A tyrosine sits at the very end of our target's chain, offering a partner an aromatic ring, a hydroxyl and backbone oxygens. It shares the site with a few strand residues and with loops rich in aspartate and glutamate. The target is a DUF3768 domain-containing protein from Geothrix, possibly just one domain of it.

Here is its sequence: MVMITRAGIQNERWRRLLSQEHPVSPLYARLYVTRGVHHHPRGYEALRWLLTCPTQTDDGINPWGDCDMLKVVLDGDTFYLKVDCYARSWGPNEASEDPANDEMTTRVYTCMLAGEY

And here is our starting nanobody, 124 residues long: QVQLVESGGGLVQAGDSLTLSCAASGRTYSIKAMGWFRQHPGKEREFVASIILRVGTTYYADSVKGRFTISRDDVKNMVYLQMNSLKPEDTAVYYCAALLLSINPTNPLWYKYWGQGTQVTVSS

Backbone model:
């Protein structure tokens, strides 16, 4: 049985905050959409679903409880929402030392087609 | 923390095959990709091969395409490098490395954890 990690809890919390109509500081969380999703006829439908769906802990997508990837299939196309936990000092592509600590972490959510991963 | 241990290096003749293994332990659930890098005497580390663990996508340096294959065993937390048709130019210390971000898995600067390295020597 896989338990949700402390980092997974924060990944889910910020995903929910990004789905809401209020400002989210870019120091804490950012959302990007790939070109493939932007041009897909159902791309923004997929994004809305991925931002608002219940936590995905089954089907092998989050086997370790970090909740760092979600997926949906629309019209036979698989979409992902992935999260990367960057360090606040944000040198080029440096991972957070403690992803569960929001004060040390900038979360970057990226919605993408499976083929773009 | 993540610990990586390479094995399988050694001395072989040109044309031989060799399999390198990398065992990962610790907080392995935070690893997004695993890579193999090598360092020739007096040179910088260079990319050899990498694999994105969640989806299985693989990357290879041009110099090893068609000869080397990276694979994984998710149950054992193992990553392998099958090296076929070895050449003296493949002589190097080979390192296993772990990447904790979903970014370009061919750049050694992005990899956070590294193994100790294993020597591969290919005699002519």
């Amino acid at each position: 049985m896989v338990m949700i990690t402390r980092a997974g809890i924060q990944n889910e919390r910020w995903r929910r905050l990004l789905s809401q109509e209020h400002p989210v500081s870019p120091l804490y969380a950012r959302l990007y959409v790939t070109r493939g999703v932007h041009h897909h006829p159902r791309g923004y439908e997929a994004l809305r679903w991925l931002l608002t769906c219940p936590t995905q802990t089954d089907d092998g997508i989050n086997p370790w409880g970090d909740c760092d990837m979600l997926k949906v299939v629309l019209d036979g196309d698989t979409f992902y929402l992935k999260v990367d936990c960057y360090a606040r000092s944000w040198g080029p592509n440096e991972a957070s030392e403690d992803p569960a600590n929001d004060e040390m972490t900038t979360r970057v959510y990226t919605c993408m087609l499976a083929g773009e991963y | 923390q993540v610990q990586l241990v390479e094995s399988g290096g050694g001395l072989v003749q040109a044309g031989d095959s060799l399999t390198l293994s990398c065992a990962a332990s610790g907080r392995t659930y935070s690893i997004k990709a695993m890579g193999w890098f090598r360092q020739h005497p007096g040179k910088e580390r260079e990319f050899v091969a990498s694999i994105i663990l969640r989806v299985g996508t693989t990357y290879y340096a041009d110099s090893v395409k068609g000869r080397f294959t990276i694979s994984r065993d998710d149950v054992k937390n193992m990553v392998y490098l099958q090296m076929n048709s070895l050449k003296p130019e493949d002589t190097a210390v080979y390192y296993c490395a772990a990447l904790l971000l979903s970014i370009n898995p061919t750049n050694p600067l992005w990899y956070k954890y590294w193994g100790q390295g294993t020597q591969v020597t290919v005699s002519s």

Nothing here is measured: the structures are predicted, and every outcome comes from comparing computed interfaces. Numbering runs sequentially along each chain, with no antibody scheme. Mutations are always in the binder, and each round is built on and judged against the best design so far, the incumbent.

## Round 1: T57K

We begin in CDR2, where the binder's Thr57 only grazes that last target residue, Tyr117. I'd call T57K a predicted winner for binding, and we keep it.

The lysine hydrogen-bonds to the backbone of Tyr117, probably because it has the reach that threonine lacks. Elsewhere, binder Ser102 gains a hydrogen bond to target Lys82, while binder Val55 loses contact with target Tyr80.

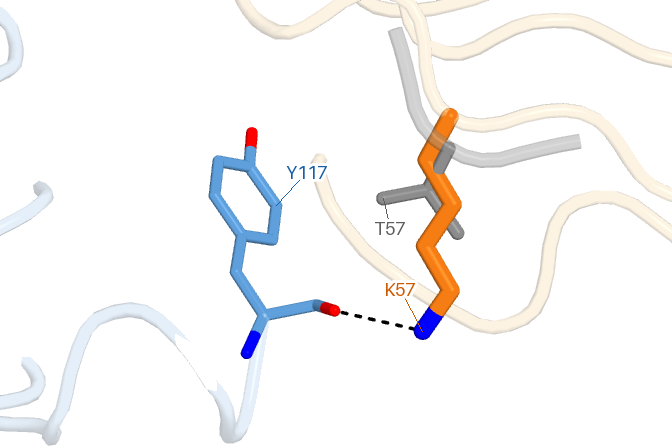
T57K beside target Tyr117, with the old side chain gray, the new one orange and the target blue. The close-ups each come from a single predicted structure, whose polar contacts are dashed; only those that persist from model to model count as bonds in the text.

## Round 2: S30R and L109E

The binder's Ser30, in CDR1, brushes target Asp66, and its Leu109, in CDR3, has no lasting contact. With S30R and L109E together, predicted binding increases, so both go forward.

Arg30 hydrogen-bonds to the backbone of target Ser96 and lies against Pro99, while Glu109 still finds no steady partner. That makes the arginine the more visible explanation, but we cannot separate the two mutations.

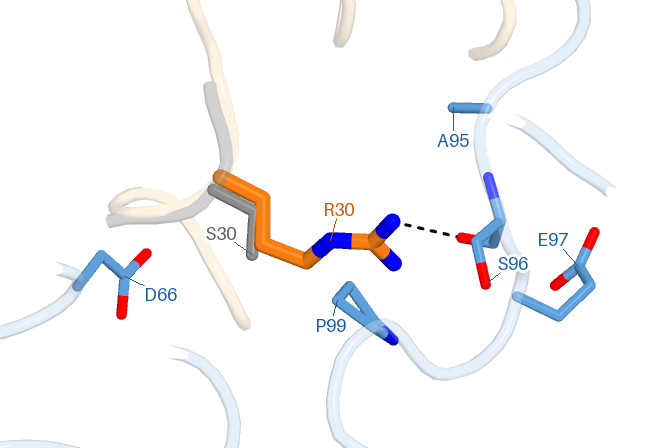
S30R with target Asp66, Ser96, Glu97 and Pro99.

## Round 3: L101W

In CDR3, the binder's Leu101 nestles among target Asp84, Tyr86, Asn93, Glu94 and Ala95. For L101W, the computed binding outlook is strongly negative, and the incumbent stays.

The variant has no reliable placement on the target, so we have no new contacts to read. My inference is that this spot suits leucine's size and shape, which a broad indole ring cannot imitate.

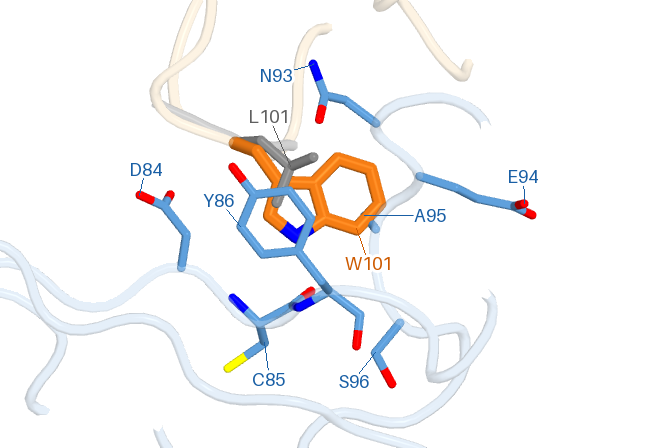
L101W laid onto the earlier design's pose, among target Asp84, Tyr86, Asn93, Glu94 and Ala95.

## Round 4: L101R

L101R puts a positive charge where that same leucine touches the target's acidic Asp84 and Glu94. On evaluation, this binder is expected to bind far more weakly than the incumbent, so we discard it.

Again, no trustworthy complex emerges. Nearby acids apparently do not make a long, charged side chain a substitute for a compact hydrophobic one.

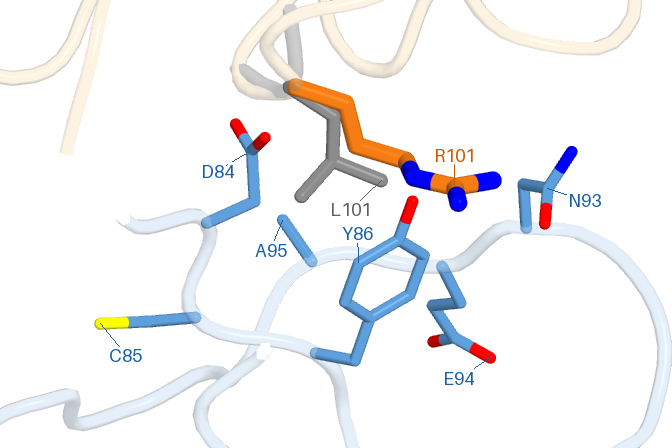
L101R superimposed on the earlier design's pose, with target Asp84, Tyr86 and Glu94.

## Round 5: T28I and Y29S

Back in CDR1, Thr28 makes no stable contact, and Tyr29 rests against target Trp64 and Asp66. The modelled consequence of T28I with Y29S is a gain in complex formation, and we have a new incumbent.

Both new residues touch Trp64, and Ser29 hydrogen-bonds to Asp66. Binder Ser102 also picks up a hydrogen bond to target Tyr117. The pair plausibly shares the work, with hydrocarbon for the ring and a hydroxyl for the acid, though neither mutation can take the credit alone.

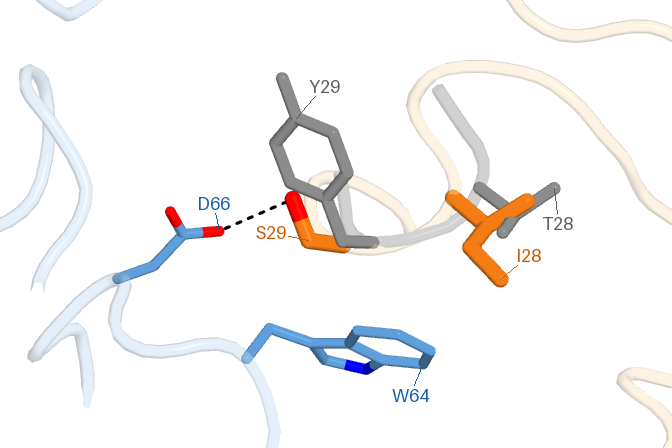
T28I and Y29S beside target Trp64 and Asp66.

## Round 6: S29L

S29L replaces the serine that now touches target Trp64 and bonds to Asp66. I'd call this one a loser for predicted binding, and serine stays.

Leucine still meets Trp64 but cannot make the hydrogen bond, and the binder's Ile28 loses its hold on the ring. Binder Ser102 also switches its bonding from target Tyr117 to Lys82. A small polar residue seems to fit here best, perhaps partly by leaving its neighbour room.

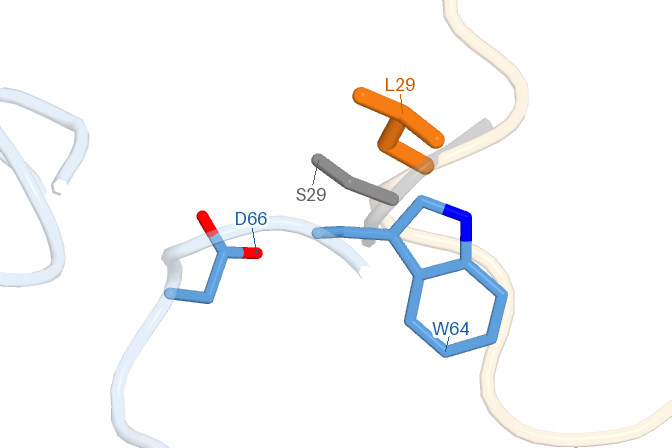
S29L beside target Trp64 and Asp66.

## Round 7: S102N

Now consider Ser102 itself, in CDR3. It leans on target Lys82, bonds to Asp84 through both backbone and side chain, and bonds to Tyr117. With S102N, predicted binding decreases, and we keep the serine.

Asparagine's side chain hydrogen-bonds to target Asp68 and the backbone of Val83, and its own backbone bonds to Lys82 and Asp84. The binder's Lys32 and Arg54 gain contacts too, but its Ser29, Val55 and Leu101 lose theirs with target Asp66, Tyr80 and Glu94, respectively. Accommodating the larger residue may unsettle all three loops.

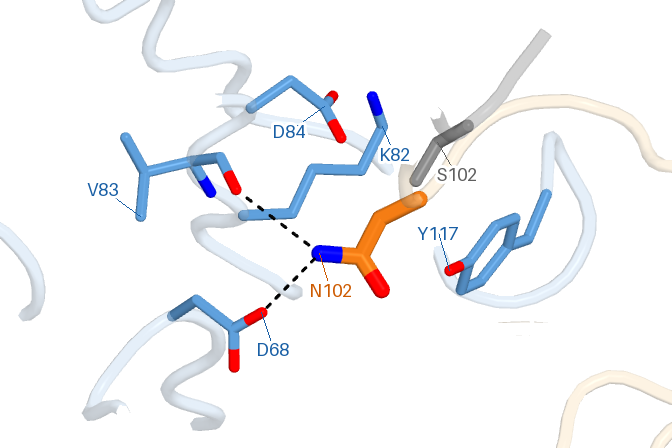
S102N with target Asp68, Lys82, Val83, Asp84 and Tyr117.

## Round 8: R54G

In CDR2, Arg54 forms a salt bridge with target Asp68, bonds to the backbone of Ile61 and lies against Met69. The computed binding outlook for R54G is negative, so arginine remains.

Glycine merely skims target Gly60 and Ile61, and binder Ser102 loses its bond to target Tyr117. The likely cost is the loss of a long, positive side chain that does three jobs at once.

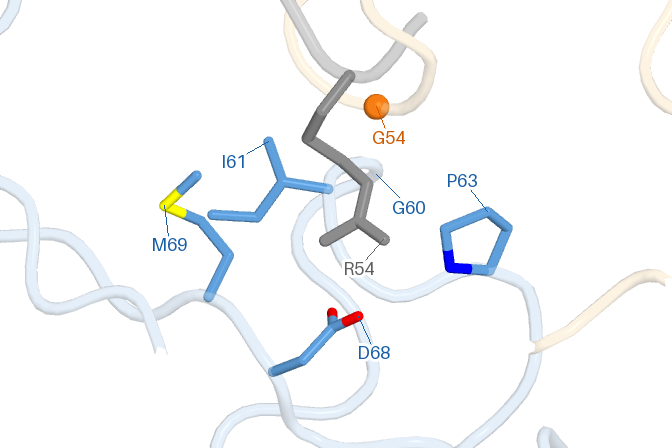
R54G with target Gly60, Ile61, Asp68 and Met69.

## Round 9: I52L

Also in CDR2, Ile52 presses against target Tyr117, and I52L simply moves a branch along the side chain. Once evaluated, this binder is predicted to bind more strongly than the incumbent, and it takes over.

Leucine touches the same tyrosine, while binder Ser102 trades its bond to Tyr117 for backbone and side-chain bonds to target Lys82. A subtle improvement in fit is possible. The contacts don't settle it, since the same trade accompanies the loss with S29L.

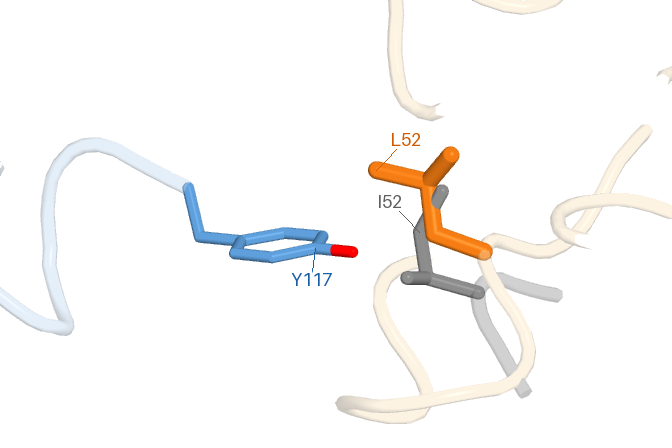
I52L against target Tyr117.

## Round 10: R54D

R54D reverses the charge of the arginine that engages target Ile61, Asp68 and Met69. The predicted change in binding is a large decrease, and the incumbent holds.

Aspartate touches Met69 and hydrogen-bonds to target Tyr117, but the links to Ile61 and Asp68 are gone. Binder Lys32 gains bonds to target Val83 and Asp84, while binder Ser102 loses its backbone bond to target Lys82. Placing an acid near Asp68 probably adds repulsion to the loss we saw with glycine.

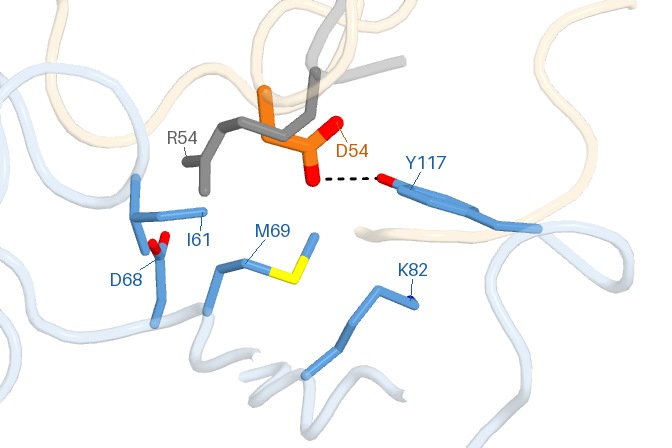
R54D with target Ile61, Asp68, Met69 and Tyr117.

## Round 11: K112Y

Late in CDR3, Lys112 makes a salt bridge with target Glu97. For complex formation, the modelled consequence of K112Y is a loss, so we retain lysine.

The tyrosine settles against target Glu94 and Ala95 and bonds to the latter's backbone. Those contacts apparently do not repay the missing charge pair.

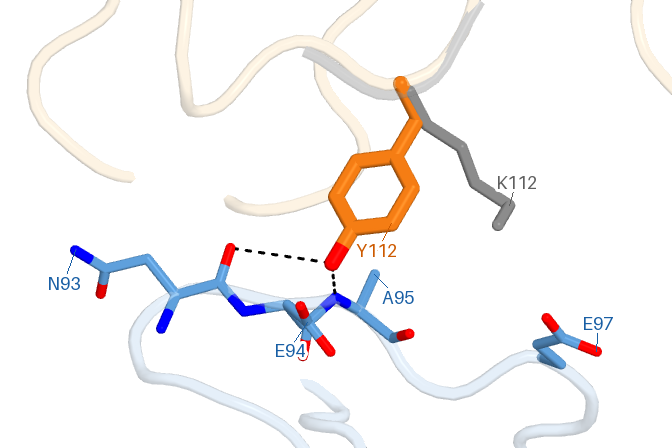
K112Y with target Glu94, Ala95 and Glu97.

## Round 12: I28V and L101Y

I28V trims the CDR1 residue on target Trp64, while L101Y replaces the leucine lodged among target Asp84, Tyr86 and Asn93 through Ala95. I'd call the pair a heavy loser for predicted binding, and neither goes forward.

The binder cannot be placed with any confidence. Given the earlier replacements of Leu101, I suspect the tyrosine, although the valine may contribute.

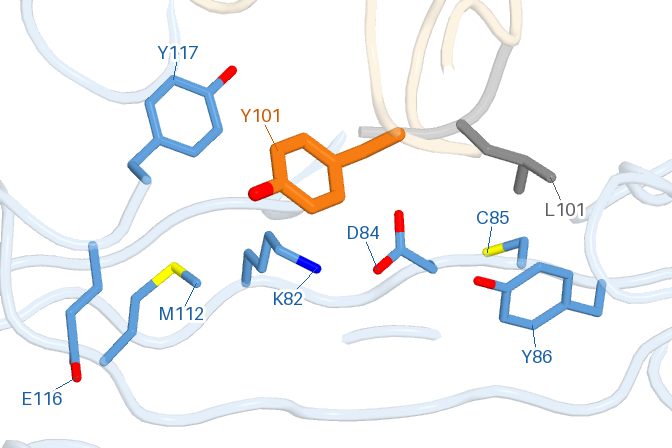
L101Y with target Lys82, Asp84, Tyr86 and Tyr117.

## Round 13: V55Q

In CDR2, Val55 sits against two target rings, Tyr80 and Tyr117. With V55Q, computed binding decreases sharply, and valine stays.

Glutamine keeps Tyr117 but loses Tyr80. A longer, polar side chain probably suits this aromatic patch poorly, though that lost contact hardly explains so large a drop.

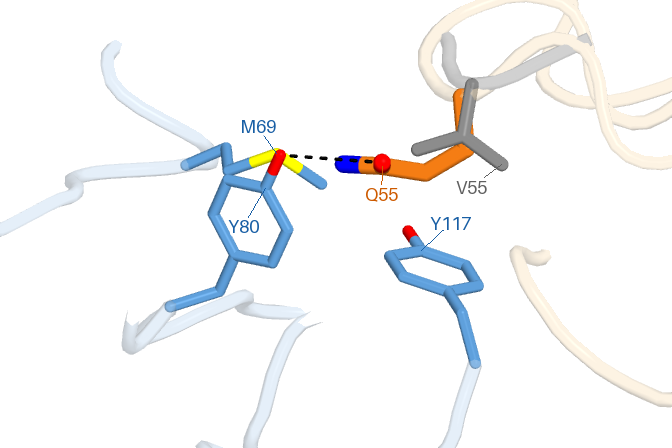
V55Q with target Met69, Tyr80 and Tyr117.

## Round 14: K32N

In CDR1, Lys32 forms its own salt bridge with target Asp68. The predicted binding outlook for K32N is negative, and we leave it behind.

Asparagine hydrogen-bonds to target Tyr117 instead, and binder Ser102 loses its packing and backbone bond with target Lys82. As at binder position 54, a positive partner for Asp68 seems to matter.

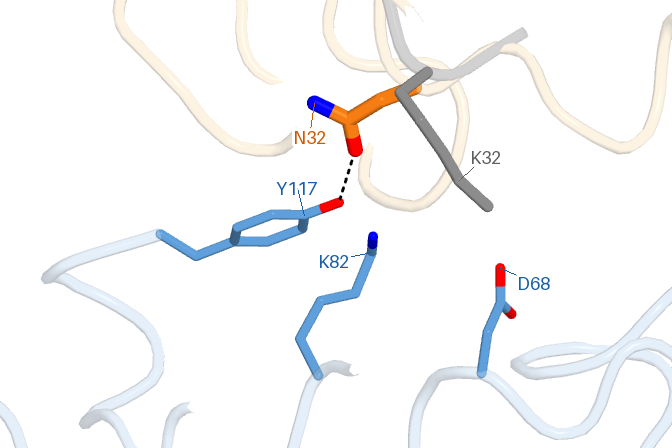
K32N with target Asp68, Lys82 and Tyr117.

## Round 15: L101G

L101G removes the CDR3 side chain that spans target Asp84, Tyr86 and the Asn93 loop. Evaluated against the incumbent, this binder is expected to bind far more weakly, and leucine stays.

There is no dependable pose to inspect. Bulk alone cannot explain this position, since glycine fares badly too, so the site probably needs to be filled, and filled closely.

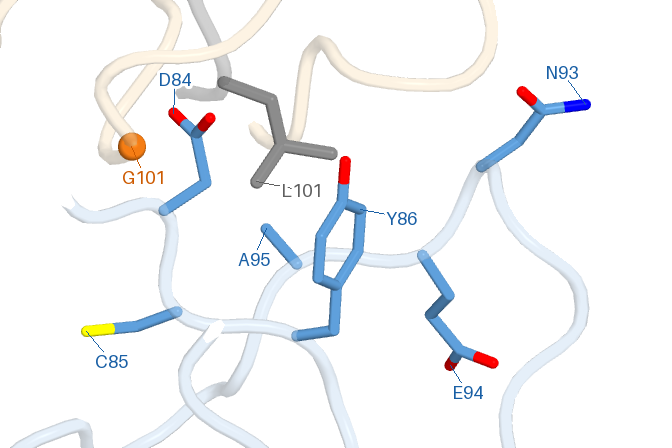
L101G among target Asp84, Tyr86, Asn93, Glu94 and Ala95.

## Round 16: R30T and K57I

The binder's Arg30 bonds to the backbone of target Ser96 and touches Pro99, and its Lys57 bonds to the backbone of target Tyr117. R30T with K57I brings a modelled loss in complex formation, so neither is kept.

Thr30 only brushes target Asp66, and Ile57 scarcely reaches Tyr117. Both seem too short to replace the lost contacts, and isoleucine has no side-chain donor, but we cannot divide the blame.

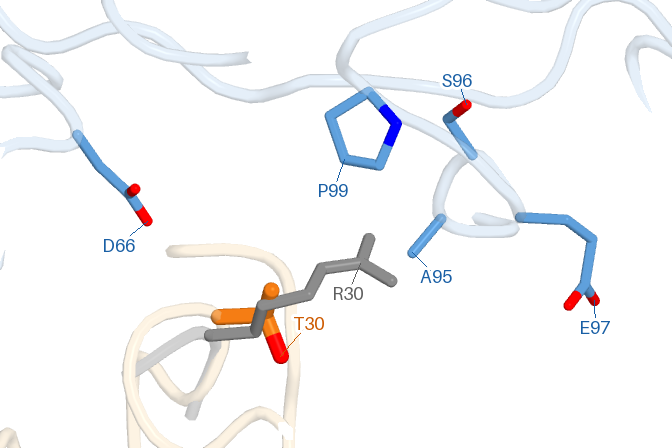
R30T with target Asp66, Ser96 and Pro99.

## What this target wants

The best design overall is the incumbent from round 9, carrying T28I, Y29S, S30R, I52L, T57K and L109E. It is predicted to bind far better than the start, and its interface is modelled with confidence.

Here is its sequence: QVQLVESGGGLVQAGDSLTLSCAASGRISRIKAMGWFRQHPGKEREFVASILLRVGKTYYADSVKGRFTISRDDVKNMVYLQMNSLKPEDTAVYYCAALLLSINPTNPEWYKYWGQGTQVTVSS

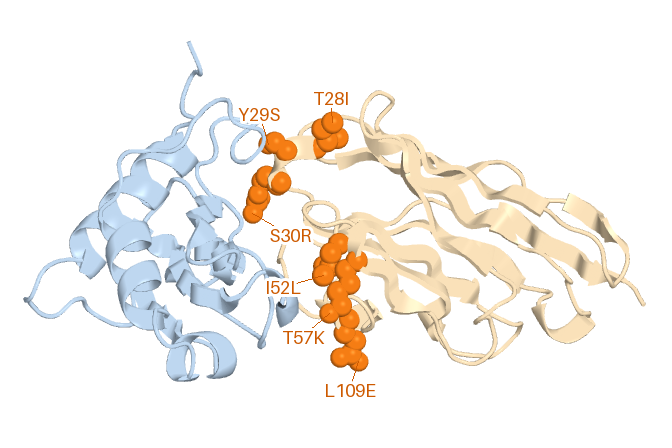
The whole final complex, with the target pale blue, the binder pale orange and side chains that differ from the start as orange spheres.

The predictions favor closely fitted aliphatic side chains. Above all, that means the binder's Leu101 against target Tyr86 and the Asn93 loop, which the binder's Leu100, Ile103 and Trp110 also touch. It also means binder Val55 against target Tyr80 and Tyr117, with binder Leu52 sharing the latter ring.

Around these, they favor long, positive side chains: binder Lys32 and Arg54 for target Asp68, binder Lys112 for target Glu97, and binder Lys57 for the backbone of the last tyrosine. Binder Arg30 probably belongs with them, though it is only ever changed alongside another residue. Small hydroxyl side chains suit binder positions 29 and 102, facing target Asp66 and Asp84, and binder Ile28 accompanies Ser29 at target Trp64.

They argue against enlarging or removing the side chain at binder position 101, putting an acid at 54, or placing a long polar residue at 55. And they suggest keeping the existing salt bridges, because in these rounds a new hydrogen bond never makes up for losing one.